Antibody Fv variants against Na(+)-translocating NADH-quinone reductase subunit F

The target, archaeal subunit F or one domain of it: MPKVTFKNDNLTVECPAGTKLVDLAEQKGAAVNFSCKEGVCLTCLVNVVSGSENLNARTENEASTLEAFGAQPNQRLACQIVVNGDCVIETVG

The starting Fv: VH: QVQLVQSGAEVKKPGASVKVSCKAFGYTFTDSAIHWVRQAPGQGLEWVGWISTHNGKTNYAQKFQGRVTMTRDTSISTAYMELSRLRSDDTAVYYCARLQYLSPSPDIWGQGTMVTVSS VL: DIQMTQSPSSVSASVGDRVTIACRASESIIIFLNWYQQRPGKAPQLLIYAADNLQSGVPSRFSGSGSGTDFTLTINSLQPEDFATYYCQQGIGGPVTFGGGTKLEIK

Modelled complex:
């Protein structure tokens, strides 16, 4: 089963493959903040410290938003992430 | 050297349209969006919108919805902003910019294009 | 849209002075605030990104601080080339917004 580490929270949780990170983060009370949940704002910006290959690709909205603000390759909008394997997530800020 | 070069000054009558170009040099054009920001004489900065250079998706400030169109041509590394139904309060310098908000890479701003709307 | 309120709108100061400029967001923007300097007739130039990070080539007399809604730009030991207009800017909410600007004039 995929293991997600919320680095800022020192929290590692197991979840089924295909789990939406936003649902997991809110269920577990992780520090990452959410607003639009549509990939059009930066509120949920995270660094993918490891395991980016185990996540879905950036969604269309997410990619455009991240491009607009010069995001690094390892950065994602957490509300757009689907977890398919082990990963480590860290908030910006 | 990395830069954005804009088209020259324009003088227009109310009701007309203007199209400003912004050509990128010295970096991979499709890696970064282009923002458009204007500044009326003696006034502050006002964001108009941005365009994704790799897929053409746009985000416009609400004030400009329905009057602005942003496009790009990746084959010549050029972004465009067209503003229609011009009025006198559209008189401003229009800048294109690559904003590096999340990264230490430098911002790049074009030199600005003065658009004057007068009857 | 997230509104950015800058204060003061102008400040008069002498070379060597310490100047502070405030910027307040209408809702939390976490740390996603930039500061720009604009000299007359020139495009803006980035000074500080993500609240407190100096852009390459910016003198160390410039500093930024703050998080959430309240942010400050500080210029220590003001120099002749620092007389310009300063803008804060955010993009976290999707639409980009700028503060109204602060004109720094020589006394």
């Amino acid at each position: 089963m995929p293991k997600v580490t919320f680095k800022n929270d020192n929290l590692t949780v197991e979840c089924p493959a295909g789990t939406k990170l936003v649902d997991l983060a809110e269920q577990k009370g992780a520090a990452v903040n959410f607003s639009c949940k549509e990939g059009v704002c930066l509120t949920c910006l995270v660094n993918v410290v490891s395991g980016s290959e185990n996540l879905n690709a950036r969604t269309e909205n997410e990619a455009s938003t991240l491009e607009a603000f010069g995001a690094q390759p390892n950065q994602r909008l957490a509300c757009q992430i689907v977890v398919n394997g082990d990963c480590v997530i860290e908030t910006v800020g | 050297q990395v830069q954005l070069v804009q088209s020259g000054a324009e003088v227009k009558k109310p009701g007309a349209s203007v199209k400003v170009s912004c050509k990128a040099f010295g970096y991979t054009f499709t890696d970064s969006a282009i923002h458009w920001v204007r500044q009326a004489p003696g006034q502050g900065l006002e964001w108009v919108g941005w365009i994704s250079t790799h897929n053409g998706k746009t985000n416009y400030a609400q004030k400009f919805q329905g009057r602005v169109t942003m496009t790009r041509d990746t084959s010549i590394s050029t972004a465009y902003m067209e503003l229609s139904r011009l009025r006198s309060d559209d008189t401003a310098v229009y800048y294109c910019a690559r904003l590096q908000y999340l990264s230490p890479s430098p911002d790049i701003w074009g030199q600005g294009t003065m658009v004057t709307v007068s009857s | 849209d997230i509104q950015m309120t800058q204060s003061p709108s102008s400040v008069s100061a002498s070379v060597g002075d310490r100047v502070t400029i405030a910027c307040r967001a209408s809702e939390s923007i976490i740390i996603f605030l930039n500061w720009y300097q604009q000299r007359p007739g020139k495009a803006p130039q980035l000074l500080i990104y993500a609240a407190d990070n100096l852009q390459s080539g910016v003198p160390s007399r410039f500093s930024g601080s703050g998080s959430g809604t309240d942010f400050t730009l500080t210029i220590n030991s003001l120099q002749p080339e620092d007389f310009a207009t300063y803008y804060c800017q955010q993009g976290i909410g999707g639409p980009v917004t700028f503060g109204g600007g602060t004109k720094l004039e020589i006394k």

The site was a target helix carrying Glu67, Ala68 and Phe69, beside a nonpolar patch around Leu42 and Leu45. The heavy chain covered the helix, and both chains reached the patch. Numbering is sequential along each chain. All binding outcomes here rest on assessments of predicted structures, and nothing was measured. Each variant was built on the reference, the best design so far.

With threonine in place of heavy-chain Trp50 and alanine in place of heavy-chain Lys57, the predicted interaction was greatly weakened. The tryptophan had lain against target Ser64, Thr65 and Ala68, and the lysine had hydrogen-bonded to target Asn61. The variant could not be placed reliably, perhaps because the shorter side chains left the helix unsupported.

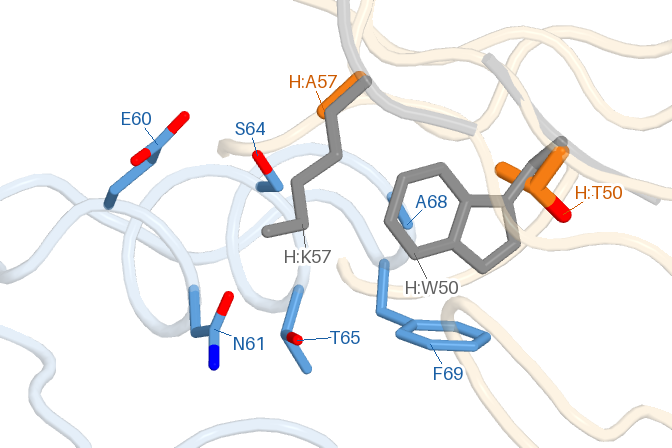
Heavy-chain Thr50 and Ala57, overlaid on the reference pose near target Asn61, Ser64 and Ala68, with old side chains gray, new ones orange and target residues blue. Here and below, any dashes link polar atoms that lie close in one sampled model; the text goes by what most predictions agree on, which may be fewer bonds.

In the model, tyrosine in place of heavy-chain His35 and methionine in place of light-chain Gly93 left the Fv far worse at binding. The histidine had hydrogen-bonded to the backbone of target Ala68 and leaned on Phe69, while the glycine had grazed target Val40 and Cys41. No dependable pose emerged, and either larger residue may have crowded the interface.

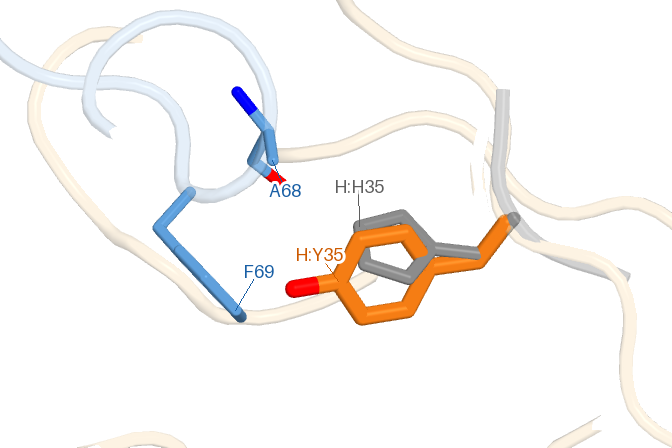
Heavy-chain Tyr35, overlaid on the reference pose near target Ala68 and Phe69.

With valine in place of heavy-chain Thr30 and alanine in place of light-chain Gly94, predicted affinity came out about even, and the reference stayed. Both positions were peripheral before and after, the first brushing target Glu67 and the second target Val40.

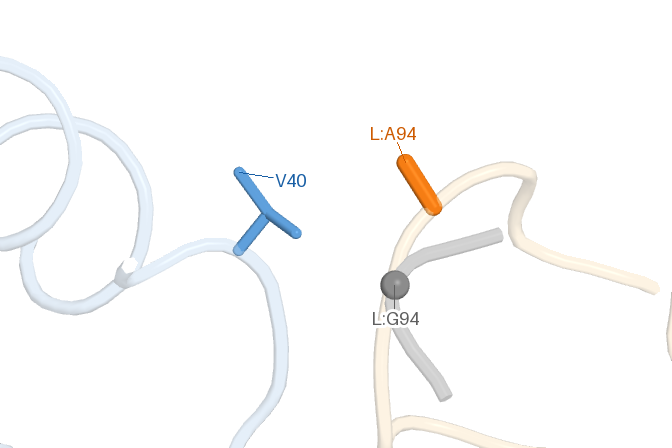
Alanine in place of light-chain Gly94, with target Val40.

For aspartate in place of heavy-chain Leu99 and serine in place of heavy-chain Tyr101, computed affinity declined sharply. The leucine had just reached target Ala68, and the tyrosine had rested on target Leu42 and Phe69. The new pose was uncertain. A charge beside this nonpolar surface could be costly, though the variant did not separate the two mutations.

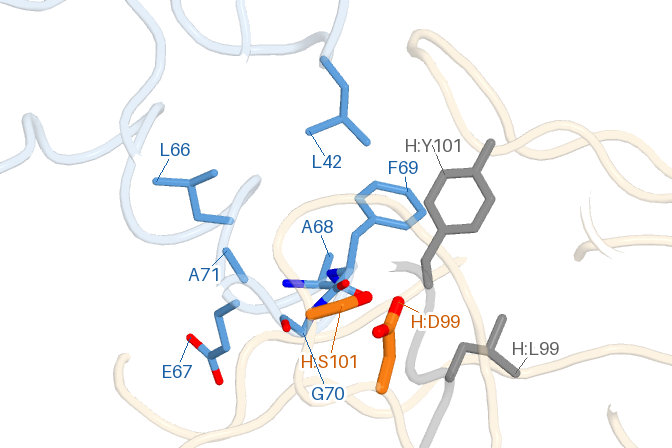
Heavy-chain Asp99 and Ser101, overlaid on the reference pose near target Leu42, Ala68 and Phe69.

With arginine in place of heavy-chain His54 and phenylalanine in place of light-chain Gly91, the modelled interaction was strengthened. The histidine had offered target Glu67 a backbone hydrogen bond, whereas the long, positive arginine formed salt bridges with both Glu60 and Glu67. The phenylalanine covered target Leu42 and Phe69, which glycine had scarcely reached. Either could explain the gain, and both entered the reference.

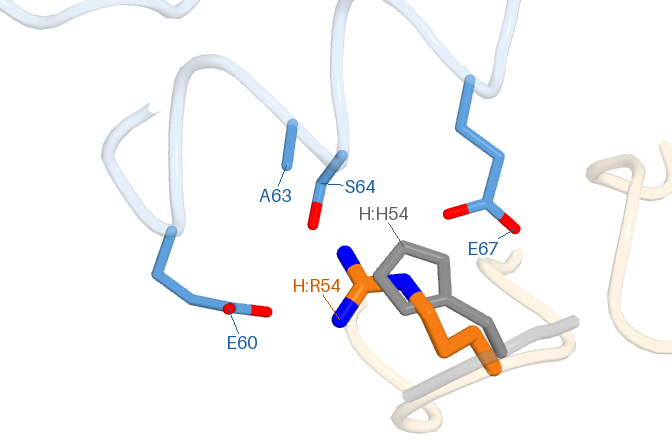
Arginine in place of heavy-chain His54, with target Glu60 and Glu67.

Proline in place of light-chain Gly94 appeared, in the model, to make a better binder, and was carried forward. Like glycine, it only skimmed target Val40, while heavy-chain Trp50 shifted from target Ser64 to Phe69. Direct contacts explained little, so I suspect that proline stiffened the loop.

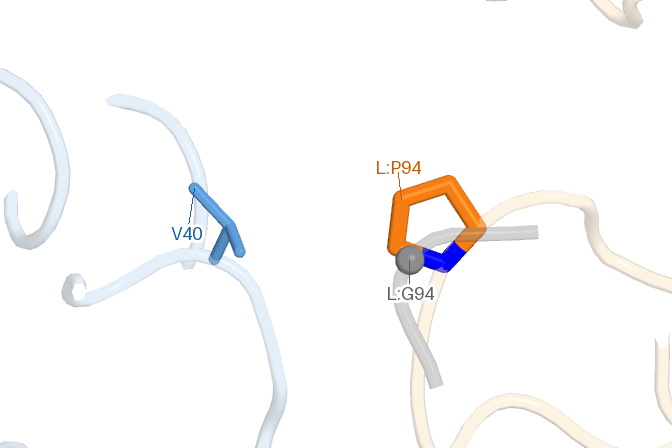
Proline in place of light-chain Gly94, with target Val40.

With isoleucine in place of light-chain Phe32, predicted affinity came out far behind the reference. The ring had spanned target Leu42 and Leu45, but isoleucine reached only Leu42, and heavy-chain Leu102 lost its own contact with that residue. The patch probably needed the ring's breadth.

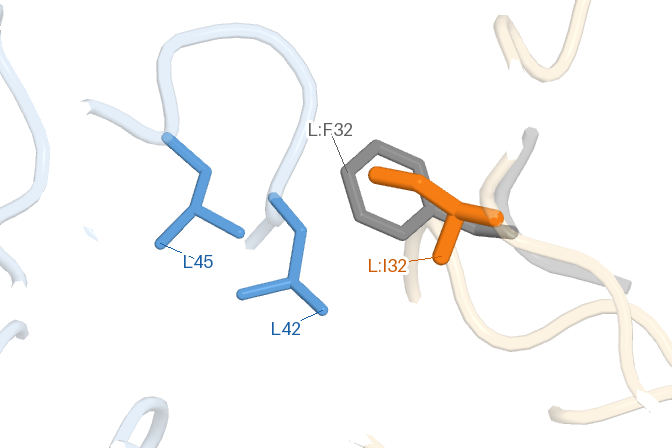
Isoleucine in place of light-chain Phe32, with target Leu42 and Leu45.

For serine in place of heavy-chain Tyr101 and lysine in place of heavy-chain Pro104, computed affinity improved, and both joined the reference. Serine kept the tyrosine's packing and main-chain hydrogen bond with target Phe69. The proline had grazed target Gln72, and the lysine found no lasting partner. Around target Glu67, heavy-chain Arg54 gained packing while heavy-chain Ala33, Ser52 and Thr53 lost contacts. None of this clearly explained the gain, but the result cast suspicion on Asp99 in the earlier serine variant.

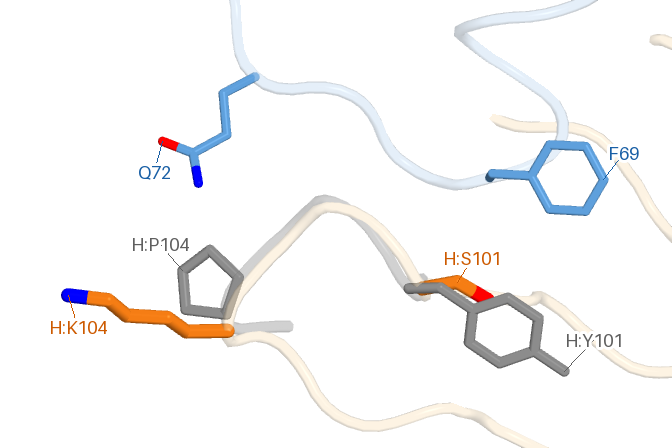
Heavy-chain Ser101 and Lys104 in place of tyrosine and proline, with target Phe69 and Gln72.

With histidine in place of heavy-chain Ser32 and isoleucine in place of heavy-chain Leu102, the predicted interaction was weakened. Position 32 stayed at the fringe of target Glu67. The leucine had nestled among target Leu42, Leu45, Phe69 and Ala71, with a main-chain hydrogen bond to Phe69. Isoleucine retained only Leu45, making it the likelier cause.

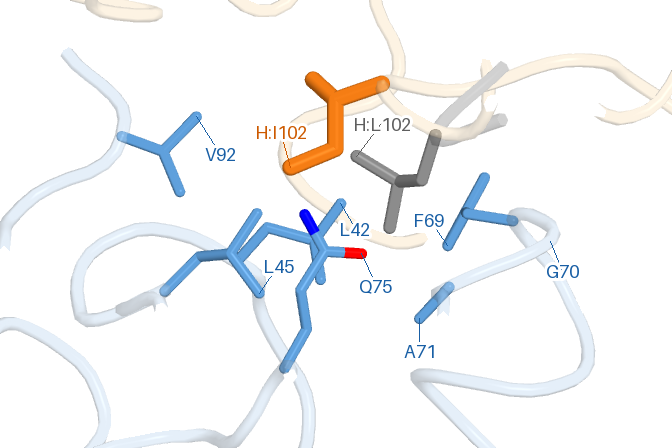
Isoleucine in place of heavy-chain Leu102, with target Leu42, Leu45, Phe69 and Ala71.

Lysine in place of heavy-chain Arg54, with histidine in place of heavy-chain Gln100, left the modelled Fv worse at binding. Lysine made neither salt bridge, and heavy-chain Asn55 lost its hydrogen bond to target Glu60. The histidine settled against target Gly70, and heavy-chain Ala33 and Ser52 regained target Glu67, apparently without compensating. Arginine's broad guanidinium may span two glutamates better than a single amine can.

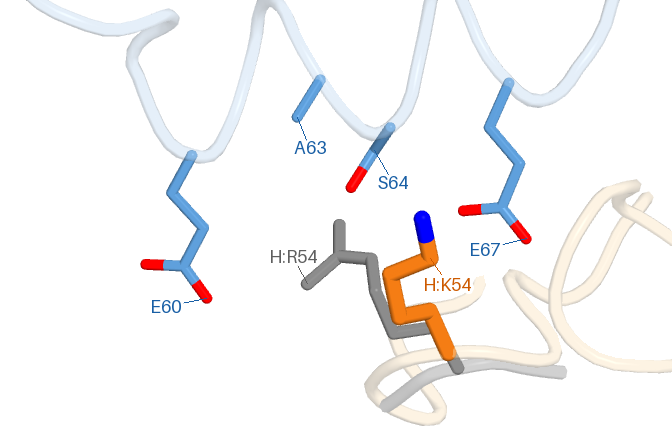
Lysine in place of heavy-chain Arg54, with target Glu60 and Glu67.

Isoleucine in place of heavy-chain Leu102, now alone, came out behind in predicted affinity. Most contacts survived this time, but both this residue and light-chain Ile92 stopped packing against target Leu42. Branching closer to the backbone presumably spoiled the fit.

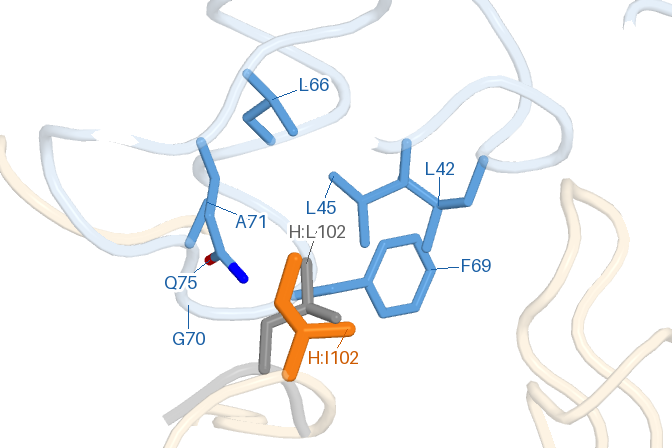
Isoleucine alone in place of heavy-chain Leu102, with target Leu42, Leu45 and Phe69.

For phenylalanine in place of light-chain Ile92, computed affinity fell steeply. The main-chain hydrogen bond to target Leu42 and the contact with Thr43 remained, but packing against Leu42 disappeared. The flat ring may have been unable to tuck in where isoleucine had.

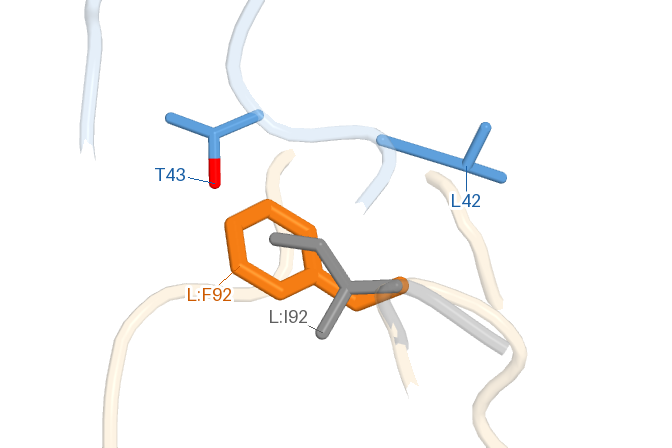
Phenylalanine in place of light-chain Ile92, with target Leu42 and Thr43.

With isoleucine in place of heavy-chain Arg54 and valine in place of light-chain Pro94, the modelled interaction was weakened. Isoleucine still lay against target Glu67 but could form no salt bridges, and valine lost the proline's faint contact with target Val40. Lost charge pairing, a looser loop or both may have been responsible.

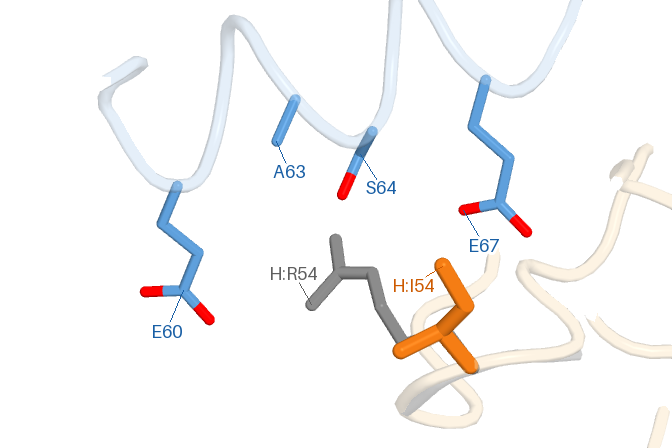
Isoleucine in place of heavy-chain Arg54, with target Glu60 and Glu67.

In the model, valine in place of light-chain Phe91 made a poorer binder. It still met target Phe69 but fell short of Leu42, suggesting that the ring mattered because it joined the two.

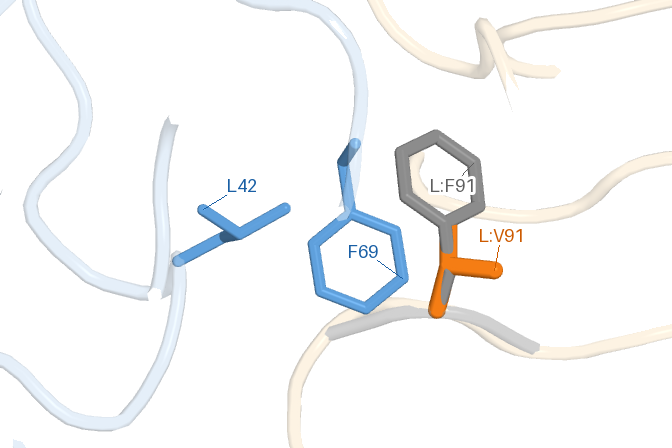
Valine in place of light-chain Phe91, with target Leu42 and Phe69.

With phenylalanine in place of heavy-chain His35 and tyrosine in place of light-chain Phe32, predicted affinity came out far behind. The new phenylalanine touched target Ala68 and Phe69 but could not supply the histidine's hydrogen bond. Tyrosine kept target Leu42 and Leu45 but lost target Val92. Elsewhere, heavy-chain Arg54 lost its bridge to target Glu60, and light-chain Val96 left target Phe69. Neither mutation could be blamed alone.

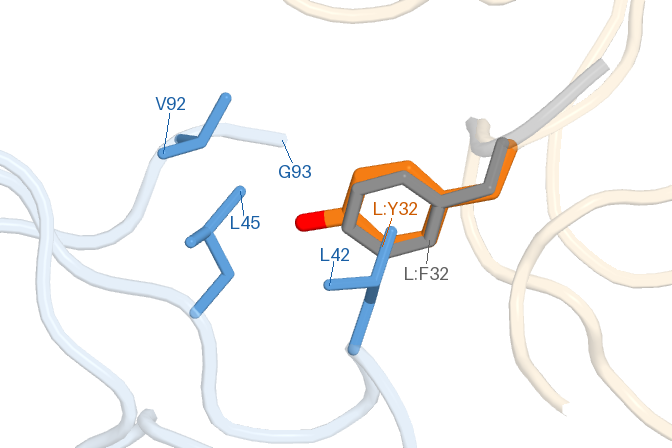
Tyrosine in place of light-chain Phe32, with target Leu42, Leu45 and Val92.

The best design carried heavy-chain Arg54, Ser101 and Lys104 with light-chain Phe91 and Pro94, and was predicted to bind far better than the start, through a confidently modelled interface.

Its sequence: VH: QVQLVQSGAEVKKPGASVKVSCKAFGYTFTDSAIHWVRQAPGQGLEWVGWISTRNGKTNYAQKFQGRVTMTRDTSISTAYMELSRLRSDDTAVYYCARLQSLSKSPDIWGQGTMVTVSS VL: DIQMTQSPSSVSASVGDRVTIACRASESIIIFLNWYQQRPGKAPQLLIYAADNLQSGVPSRFSGSGSGTDFTLTINSLQPEDFATYYCQQFIGPPVTFGGGTKLEIK

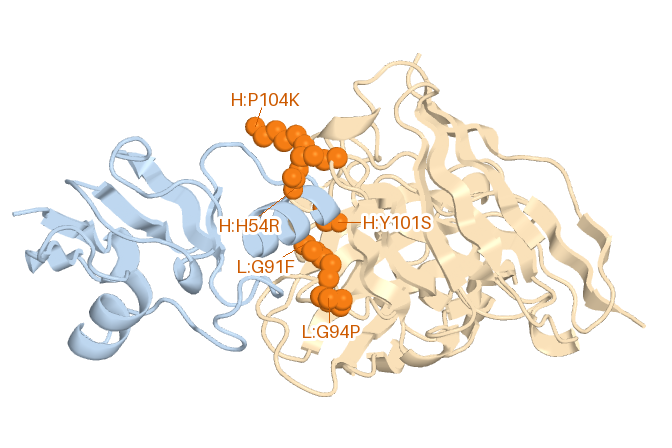
The final complex, with the target pale blue, the Fv pale orange and side chains that differ from the start as orange spheres.

For this target, the predictions favored closely fitted nonpolar side chains over its Leu42, Leu45 and Phe69: phenylalanines at light-chain 32 and 91, isoleucine at light-chain 92 and leucine at heavy-chain 102. The last two also made main-chain hydrogen bonds to the target, and proline suited the adjoining loop at light-chain 94. On the evidence of paired mutations, they favored arginine at heavy-chain 54 to bridge target Glu60 and Glu67, with histidine at heavy-chain 35 and tryptophan at heavy-chain 50 against target Ala68 and Phe69. Serine sufficed at heavy-chain 101. They argued tentatively against larger rings at heavy-chain 35 or an acid at heavy-chain 99, and most consistently against hydrophobic swaps, however conservative, that gave up packing around target Leu42 and Leu45.